# Tuning an antibody Fv against a GNAT family acetyltransferase

The target is a GNAT family acetyltransferase from Actinomycetes: MIVNLRRAAPSDADAVTQVLLRSREESALAVVHTPVEVRRWVGEDLIPGRCTWIALVDERIVGVAAVEDDWLVQHYVVPEAQEHGVGRALLDVAKEHSAGALQIHLYQRNVRAQRFYAAAGFVVTAAGNGEANPDGEPDLVMSWRQE

The starting Fv, numbered sequentially along each chain: VH: EVQLQQSGPELVQPGASVKISCKTSGYSFLEHVIHWVKQSHGKSLEWIGGIFALSGATSYKQSFKDKATLTVDKSSSTAYMELNSLTSEDSAVYYCATGNFRYWGQGTLVTVSA VL: DILLTQSPAILSVSPGERVSFSCRASQSVKNNLHWFQQRINGSPRLLIEYTSELASGIPSRFSGSGSGTDFTLTINSVESEDIADYYCQQMYSTVKTFGSGTKLEIK

Structure prediction before any mutation:
């Protein structure tokens, strides 16, 4: 499977929206917002306002990663493209374009993502019981720093 | 279009505190880092700190760690900066910025007078 | 903190001239160097991000170059609306820093 990576362009907004919506149960943003709200945010904020990369397989957009400051704010791959190294390829681009540090917010229930990031050199640096979150979900922050 | 609207000017007494707001408008999600910047009259820009709205995680320039407190209200998409123990040295225009400084608020003038 | 040194403090040029602004970092910031314009009584406005990428809505007469520690902002043909202060900024470190600025004046 050949994964191509490039910066997102305005014309990618519909496809990027579908990646986010199809990853809904792993995305805090997609859980609390309607598809119309997500599409508008992608076109008006995510793509033009962030450092956003997309992953393509067979010219189809299957993954997205977006960075603001040292926060990896979006990192999702459609279900059928998971387990094929797409997520790691996007993460490696995010690391390469960082200032040598990245952070990500995760729910504690998302054990699979925690294992993925741990294998990629991230460690837990904060945890919460969910009292500060609108959805009440316990969460954590995982952090990576380039040596 | 992402827009940042800051609260209005403040005239305050030395030793008081002030809380400046920065509201994002439109369709923004709270997955933004909100940065705060000080500009004293006739001087350059000085970064104060930043807050990631979703996690509440903060970073501060060392000189502002005891001066500024950054918070967010997720439900109203509003970031706040509180400045405590004000002195004449704190008189400045304060900006919020986001999207890696692509979007800036209009600035809030804080004047500390005896 | 990474120190950014801008030179000169003031540039005075005629309309239509080419002008360059210099920014030197105290250590490498790779390409994580950005340029801002601030007109009198205005908020800062992003011109160039990541050394050479023109920000949305910025005229093509603006360009950026450099790497590591030495960076240049160029206005190919200065217009009267370009009267402003110009700042470089690094986001390479967690602590963001700005240069002291260069004031552009039109003769």
């Amino acid at each position: 499977m050949i994964v191509n990576l490039r910066r997102a362009a305005p014309s990618d907004a519909d496809a990027v929206t579908q990646v986010l919506l199809r990853s809904r149960e792993e995305s805090a943003l997609a859980v609390v917002h309607t598809p119309v709200e997500v599409r508008r945010w992608v076109g008006e904020d995510l793509i033009p306002g962030r450092c956003t990369w997309i992953a393509l397989v067979d010219e189809r957009i299957v993954g997205v990663a977006a960075v603001e400051d040292d926060w990896l704010v979006q990192h999702y791959v459609v279900p059928e493209a998971q387990e094929h190294g797409v997520g790691r390829a996007l993460l490696d681009v995010a690391k390469e374009h960082s200032a040598g540090a990245l952070q990500i917010h995760l729910y504690q229930r998302n054990v699979r993502a925690q294992r993925f990031y741990a294998a990629a050199g991230f460690v837990v640096t904060a945890a919460g019981n969910g009292e500060a979150n609108p959805d009440g979900e316990p969460d954590l922050v995982m952090s990576w720093r380039q040596e | 279009e992402v827009q940042l609207q800051q609260s209005g000017p403040e005239l305050v007494q030395p030793g008081a505190s002030v809380k400046i707001s920065c509201k994002t408008s439109g369709y923004s999600f709270l997955e933004h880092v909100i940065h705060w910047v000080k500009q004293s009259h006739g001087k350059s820009l000085e970064w104060i700190g930043g807050i990631f709205a979703l996690s509440g995680a903060t970073s501060y320039k060392q000189s502002f760690k005891d001066k500024a407190t950054l918070t967010v209200d997720k439900s109203s998409s509003t970031a706040y900066m509180e400045l405590n123990s004000l002195t004449s040295e704190d008189s400045a225009v304060y900006y919020c910025a986001t999207g890696n400084f692509r979007y800036w608020g209009q600035g809030t003038l804080v004047t500390v007078s005896a | 903190d990474i120190l950014l040194t801008q030179s000169p403090a003031i540039l005075s040029v005629s309309p239509g001239e080419r002008v360059s602004f210099s920014c030197r970092a105290s250590q490498s910031v790779k390409n994580n160097l950005h340029w801002f314009q601030q007109r009198i009584n205005g908020s800062p406005r992003l011109l160039i991000e990541y050394t050479s990428e023109l920000a949305s809505g910025i005229p093509s007469r603006f360009s950026g170059s450099g790497s590591g520690t030495d960076f240049t902002l160029t206005i190919n043909s200065v217009e009267s609306e370009d009267i402003a202060d110009y700042y470089c900024q690094q986001m390479y470190s967690t602590v963001k820093t700005f240069g002291s600025g260069t004031k552009l004046e039109i003769k």

All structures here are computed, so every binding effect is a prediction rather than a measurement.

## Step 1: heavy-chain tyrosine 27 to asparagine and valine 33 to methionine, light-chain methionine 91 to glutamate

Do these CDR-H1 and CDR-L3 replacements bring about stronger binding than the starting design's?

Prediction: No, binding weakens greatly. Heavy-chain Val33 originally rests against target Glu68, Asp69 and Trp71, its backbone hydrogen bonding to Glu68; the other replaced residues only graze the target. The variant has no reliable modeled pose, and no single replacement can be blamed.

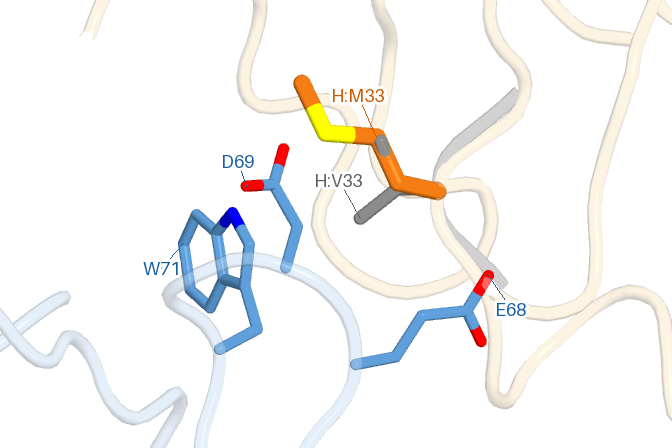
Heavy-chain valine 33 to methionine, overlaid on the earlier pose, with the old side chain gray, the new orange, and target Glu68, Asp69 and Trp71 blue. Each close-up shows one of several predicted models, with close polar atoms joined by dashes; the text goes by what most predictions agree on, which may be fewer bonds.

## Step 2: heavy-chain valine 33 to leucine

Where does this lone replacement belong: stronger binder, weaker binder, or no change?

Prediction: A much weaker binder. The model no longer places the antibody with confidence. Leucine is hydrophobic like valine but reaches farther, suggesting that the space beside target Glu68 and Trp71 suits a compact side chain.

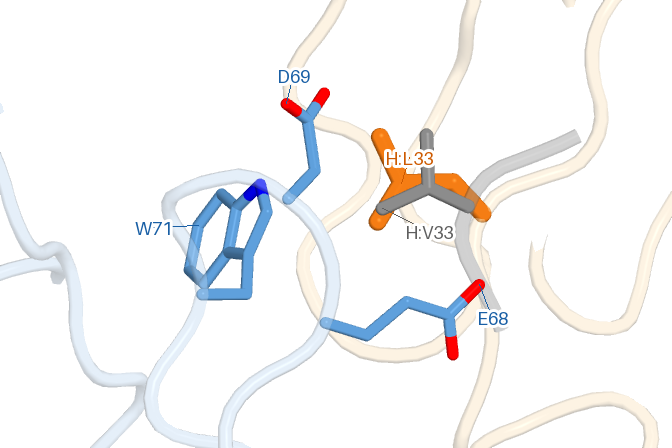
Heavy-chain valine 33 to leucine beside target Glu68, Asp69 and Trp71.

## Step 3: heavy-chain phenylalanine 52 to methionine

Would this CDR-H2 variant bind better or worse than the running best?

Prediction: Worse. Phe52 lies against target Trp71 and Val73, whereas the methionine variant has no dependable pose. A flexible chain may substitute poorly for a flat ring against tryptophan.

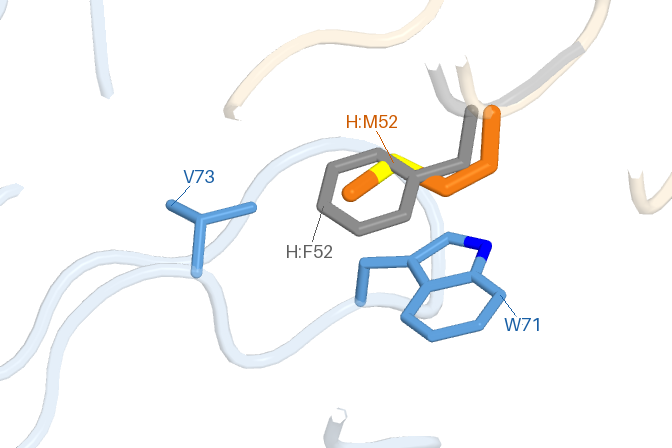
Heavy-chain phenylalanine 52 to methionine beside target Trp71 and Val73.

## Step 4: heavy-chain serine 28 to leucine, phenylalanine 29 to tyrosine and leucine 30 to valine

Are these CDR-H1 replacements likely to reinforce the interaction?

Prediction: No, they likely undermine it severely. Ser28 brushes target Trp41 and Asp45, while its replaced neighbors make no lasting contact. The variant's pose is uncertain, and the contacts do not explain the loss.

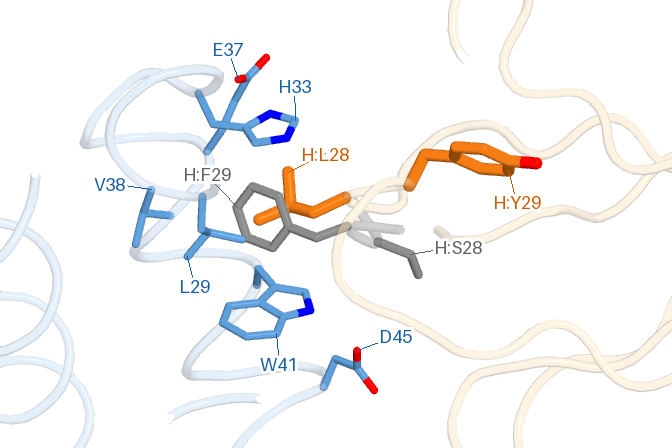
Heavy-chain serine 28 to leucine and phenylalanine 29 to tyrosine near target Trp41 and Asp45.

## Step 5: heavy-chain tyrosine 103 to glycine

Would this CDR-H3 variant bind less well than the running best?

Prediction: Yes, far less well. Tyr103 only skims target Glu44 and Gly49, yet no convincing pose survives its removal. Perhaps the ring braces the loop where glycine cannot. The starting design remains the running best.

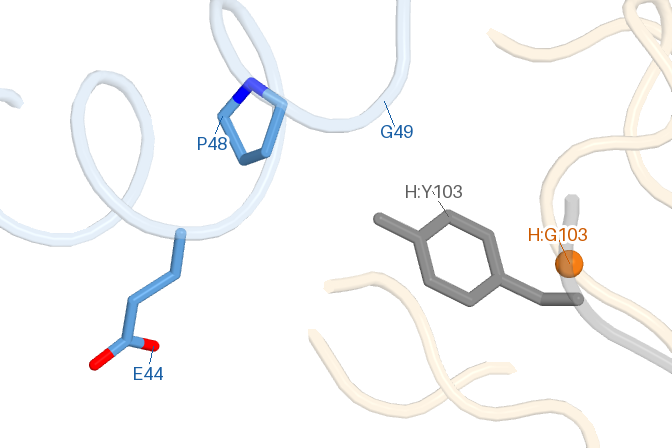
Heavy-chain tyrosine 103 to glycine near target Glu44, Pro48 and Gly49.

## Step 6: heavy-chain serine 55 to phenylalanine

Plainly, does this CDR-H2 replacement help or harm binding?

Prediction: It helps. Serine touches target Trp71; phenylalanine instead reaches target His105, Ala126, Asp139, Leu140 and Val141. Covering this partly hydrophobic patch probably outweighs the lost hydrogen bond between heavy-chain Lys74 and target Asn133. Phe55 is carried forward.

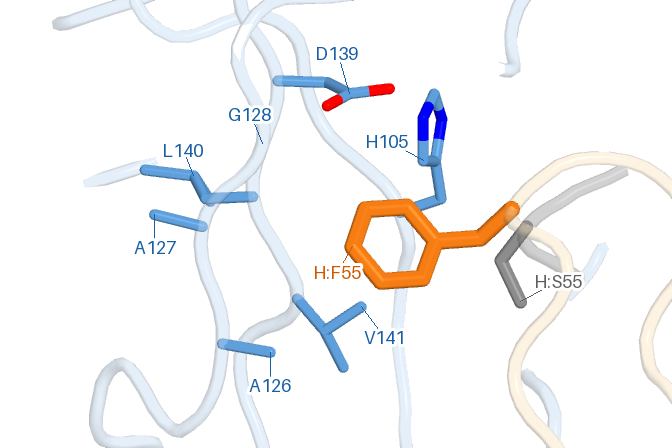
Heavy-chain serine 55 to phenylalanine among target His105, Ala126, Asp139, Leu140 and Val141.

## Step 7: heavy-chain glutamate 31 to aspartate

Does shortening this CDR-H1 side chain bring about stronger binding?

Prediction: Yes, much stronger binding results. Both residues hydrogen bond to target Gln74 and, through their backbone, to target Arg50. Aspartate adds a salt bridge with Arg50, apparently placing its charge better despite the nearby negative target Asp45. Asp31 joins the running best.

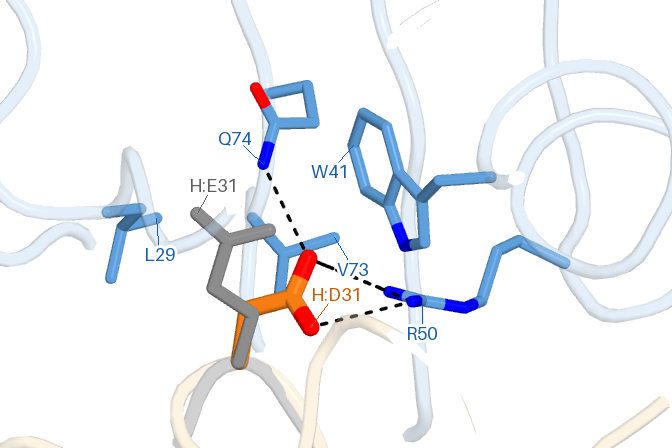
Heavy-chain glutamate 31 to aspartate beside target Arg50 and Gln74.

## Step 8: heavy-chain alanine 57 to valine

Which bin fits this CDR-H2 replacement: stronger binder, weaker binder, or no change?

Prediction: Weaker binder. Either residue touches target Trp71, but heavy-chain Phe55 loses target Leu140, while light-chain Glu49 gains a salt bridge with target Arg7. The extra bulk may nudge the loop unfavorably. Ala57 stays.

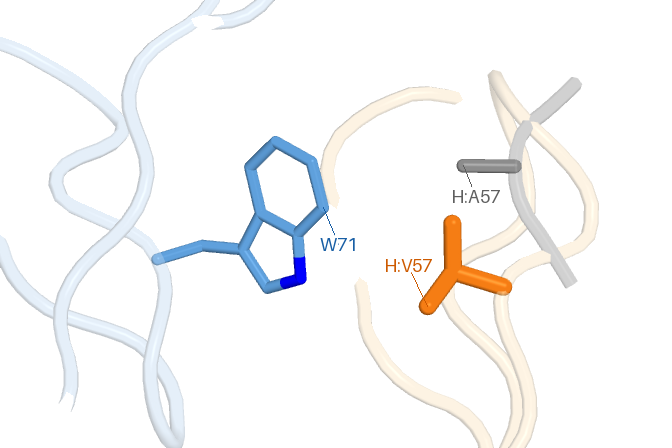
Heavy-chain alanine 57 to valine beside target Trp71.

## Step 9: heavy-chain histidine 32 to arginine

Would this CDR-H1 variant bind better or worse than the running best?

Prediction: Better. Histidine hydrogen bonds to target Asp45, Arg50 and Glu68. Arginine forms salt bridges with Asp45 and Glu68, which plausibly outweigh its closeness to the positive Arg50. Heavy-chain Arg32 is kept.

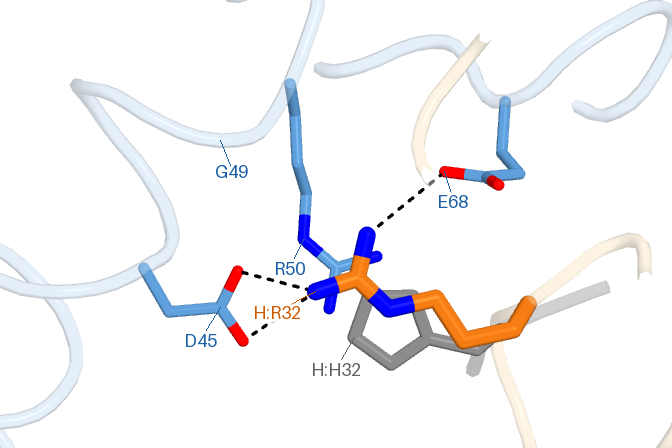
Heavy-chain histidine 32 to arginine among target Asp45, Arg50 and Glu68.

## Step 10: heavy-chain arginine 102 to aspartate

Is this CDR-H3 charge reversal likely to reinforce the interaction?

Prediction: No, it likely undermines it badly. Although close to positive target Arg7, arginine lies along target Gly49 and Arg50 and hydrogen bonds to the latter's backbone. Aspartate retains only the Gly49 contact. Reach seems to matter more than relieving repulsion, and Arg102 stays.

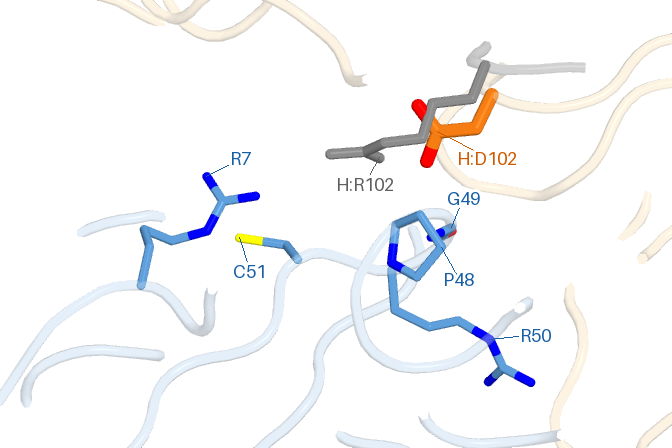
Heavy-chain arginine 102 to aspartate near target Arg7, Gly49 and Arg50.

## Step 11: heavy-chain leucine 30 to phenylalanine, arginine 32 to isoleucine and leucine 54 to methionine

Would this CDR-H1 and CDR-H2 variant bind less well than the running best?

Prediction: Yes, far less well. Phe30 preserves contact with target Pro134, but Ile32 forfeits the salt bridges, and Met54 keeps target His105 while losing Ala28, Leu29 and Asn133. The missing charge is a plausible cause, though not isolated. None is kept.

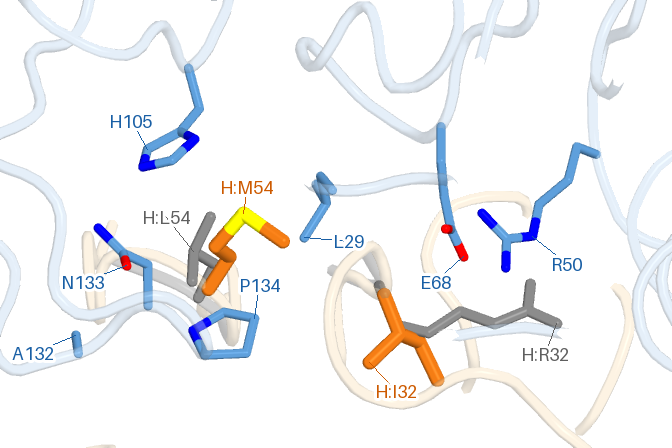
Heavy-chain leucine 54 to methionine and arginine 32 to isoleucine near target Leu29, Arg50, Glu68 and His105.

## Step 12: heavy-chain phenylalanine 52 to leucine

Put simply, does this replacement help or harm binding?

Prediction: It harms it greatly. Leucine still meets target Trp71 but misses Val73, and the pose shifts. Together with the methionine result, this suggests that hydrophobicity alone cannot stand in for the ring. Phe52 stays.

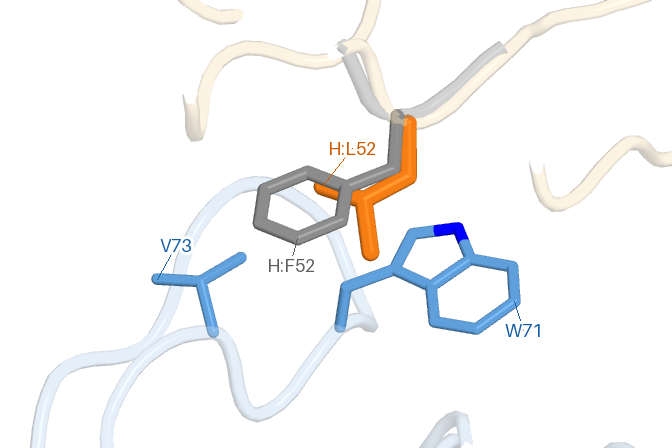
Heavy-chain phenylalanine 52 to leucine beside target Trp71 and Val73, with the old binder overlaid on the new pose.

## Step 13: heavy-chain tyrosine 27 to glycine, light-chain asparagine 32 to histidine and tyrosine 50 to phenylalanine

Do these CDR-H1, CDR-L1 and CDR-L2 replacements bring about stronger binding?

Prediction: Yes, stronger binding results. Gly27 gives up tyrosine's packing and its hydrogen bonds to target Arg40 and Glu44, but heavy-chain Ser28 gains packing against target Trp41 and hydrogen bonds to Asp45, perhaps because the loop can settle closer.

Light-chain His32 hydrogen bonds to the backbone of target His97 and rests against Ser98 and Ala99, a stretch asparagine scarcely reaches. Light-chain Phe50 loses tyrosine's bond to that backbone but stays against target Cys51 and His97. The replacements advance together, their individual contributions unknown.

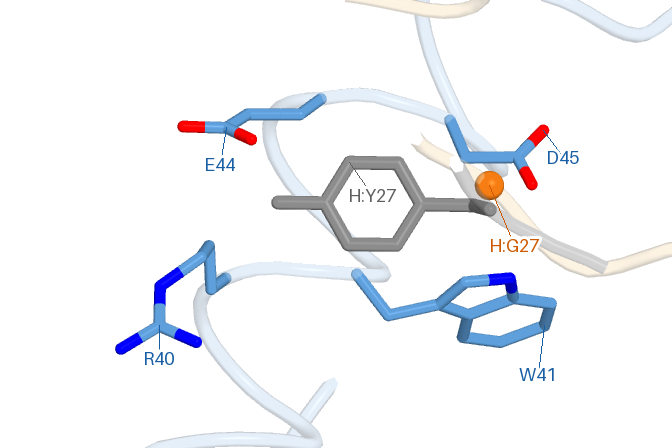
Heavy-chain tyrosine 27 to glycine near target Arg40, Trp41, Glu44 and Asp45.

## Step 14: heavy-chain serine 28 to glutamate

Does this CDR-H1 replacement give a stronger binder, a weaker binder, or no change?

Prediction: A weaker binder. Glutamate keeps the packing and backbone bond but loses serine's side-chain hydrogen bonds to target Trp41, Asp45 and Arg50. A small hydroxyl probably fits beside Asp45 better than a long acid. Ser28 stays.

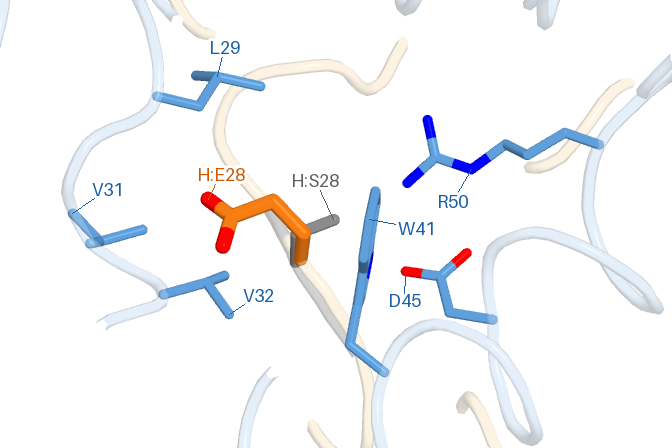
Heavy-chain serine 28 to glutamate among target Trp41, Asp45 and Arg50.

## Step 15: heavy-chain aspartate 31 to asparagine

Would this variant bind better or worse than the running best?

Prediction: Worse. The salt bridge with target Arg50 becomes a hydrogen bond, and contacts with target Leu29 and Gln74 disappear. Since glutamate also trails aspartate, both charge and short length appear to matter. Asp31 stays.

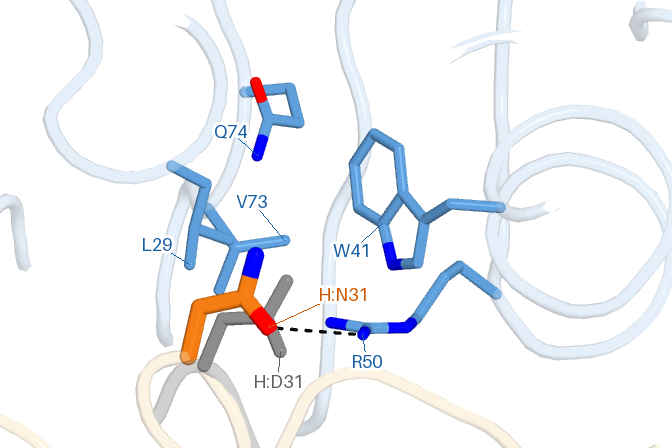
Heavy-chain aspartate 31 to asparagine beside target Leu29, Arg50 and Gln74.

## Step 16: heavy-chain arginine 32 to methionine, light-chain phenylalanine 50 to leucine and lysine 96 to isoleucine

Would this variant bind less well than the running best?

Prediction: Yes, far less well. No trustworthy pose emerges. Methionine cannot form arginine's salt bridges, and leucine removes the ring against target Cys51 and His97; Lys96 in CDR-L3 only grazes target Asp69. Their effects cannot be separated, and none is kept.

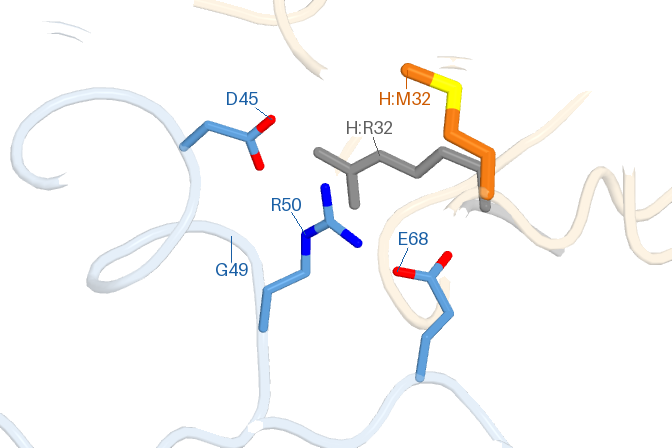
Heavy-chain arginine 32 to methionine, overlaid on the earlier pose, near target Asp45, Arg50 and Glu68.

## What this target wants from a binder

The overall best, from step 13, is predicted to bind far better than the start: VH: EVQLQQSGPELVQPGASVKISCKTSGGSFLDRVIHWVKQSHGKSLEWIGGIFALFGATSYKQSFKDKATLTVDKSSSTAYMELNSLTSEDSAVYYCATGNFRYWGQGTLVTVSA VL: DILLTQSPAILSVSPGERVSFSCRASQSVKNHLHWFQQRINGSPRLLIEFTSELASGIPSRFSGSGSGTDFTLTINSVESEDIADYYCQQMYSTVKTFGSGTKLEIK

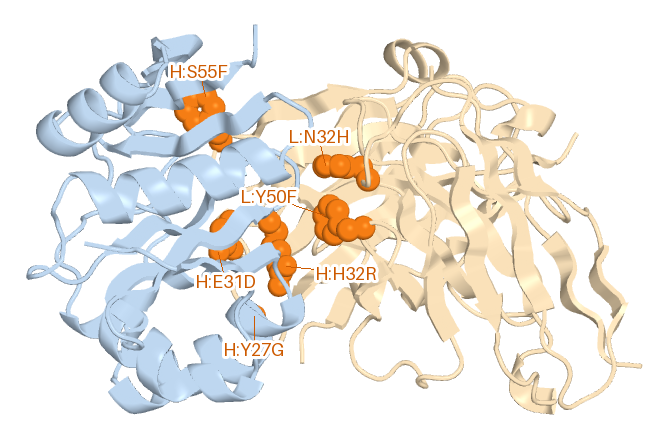
The final complex, with the target pale blue, the binder pale orange and side chains that differ from the start as orange spheres.

In heavy-chain CDR-H1, the predictions favor precisely sized side chains: serine at 28 for target Trp41 and Asp45, aspartate at 31 for target Arg50, arginine at 32 for target Asp45 and Glu68, and compact valine at 33. In CDR-H2 they favor phenylalanine at 52 against target Trp71, another at 55 against target His105 and Val141, and small alanine at 57. In CDR-H3 they favor retaining Arg102 and Tyr103 beside target Gly49. Heavy-chain Gly27 with light-chain His32 and Phe50 is supported only as a set.

The predictions disfavor extra bulk at heavy-chain 33 or 57, a long acid at 28 or 31, neutralizing 31, reversing the charge at 102, and removing the rings at 52 or 103. Hydrophobic replacements at heavy-chain 32 also look unpromising, though they appear only alongside other changes.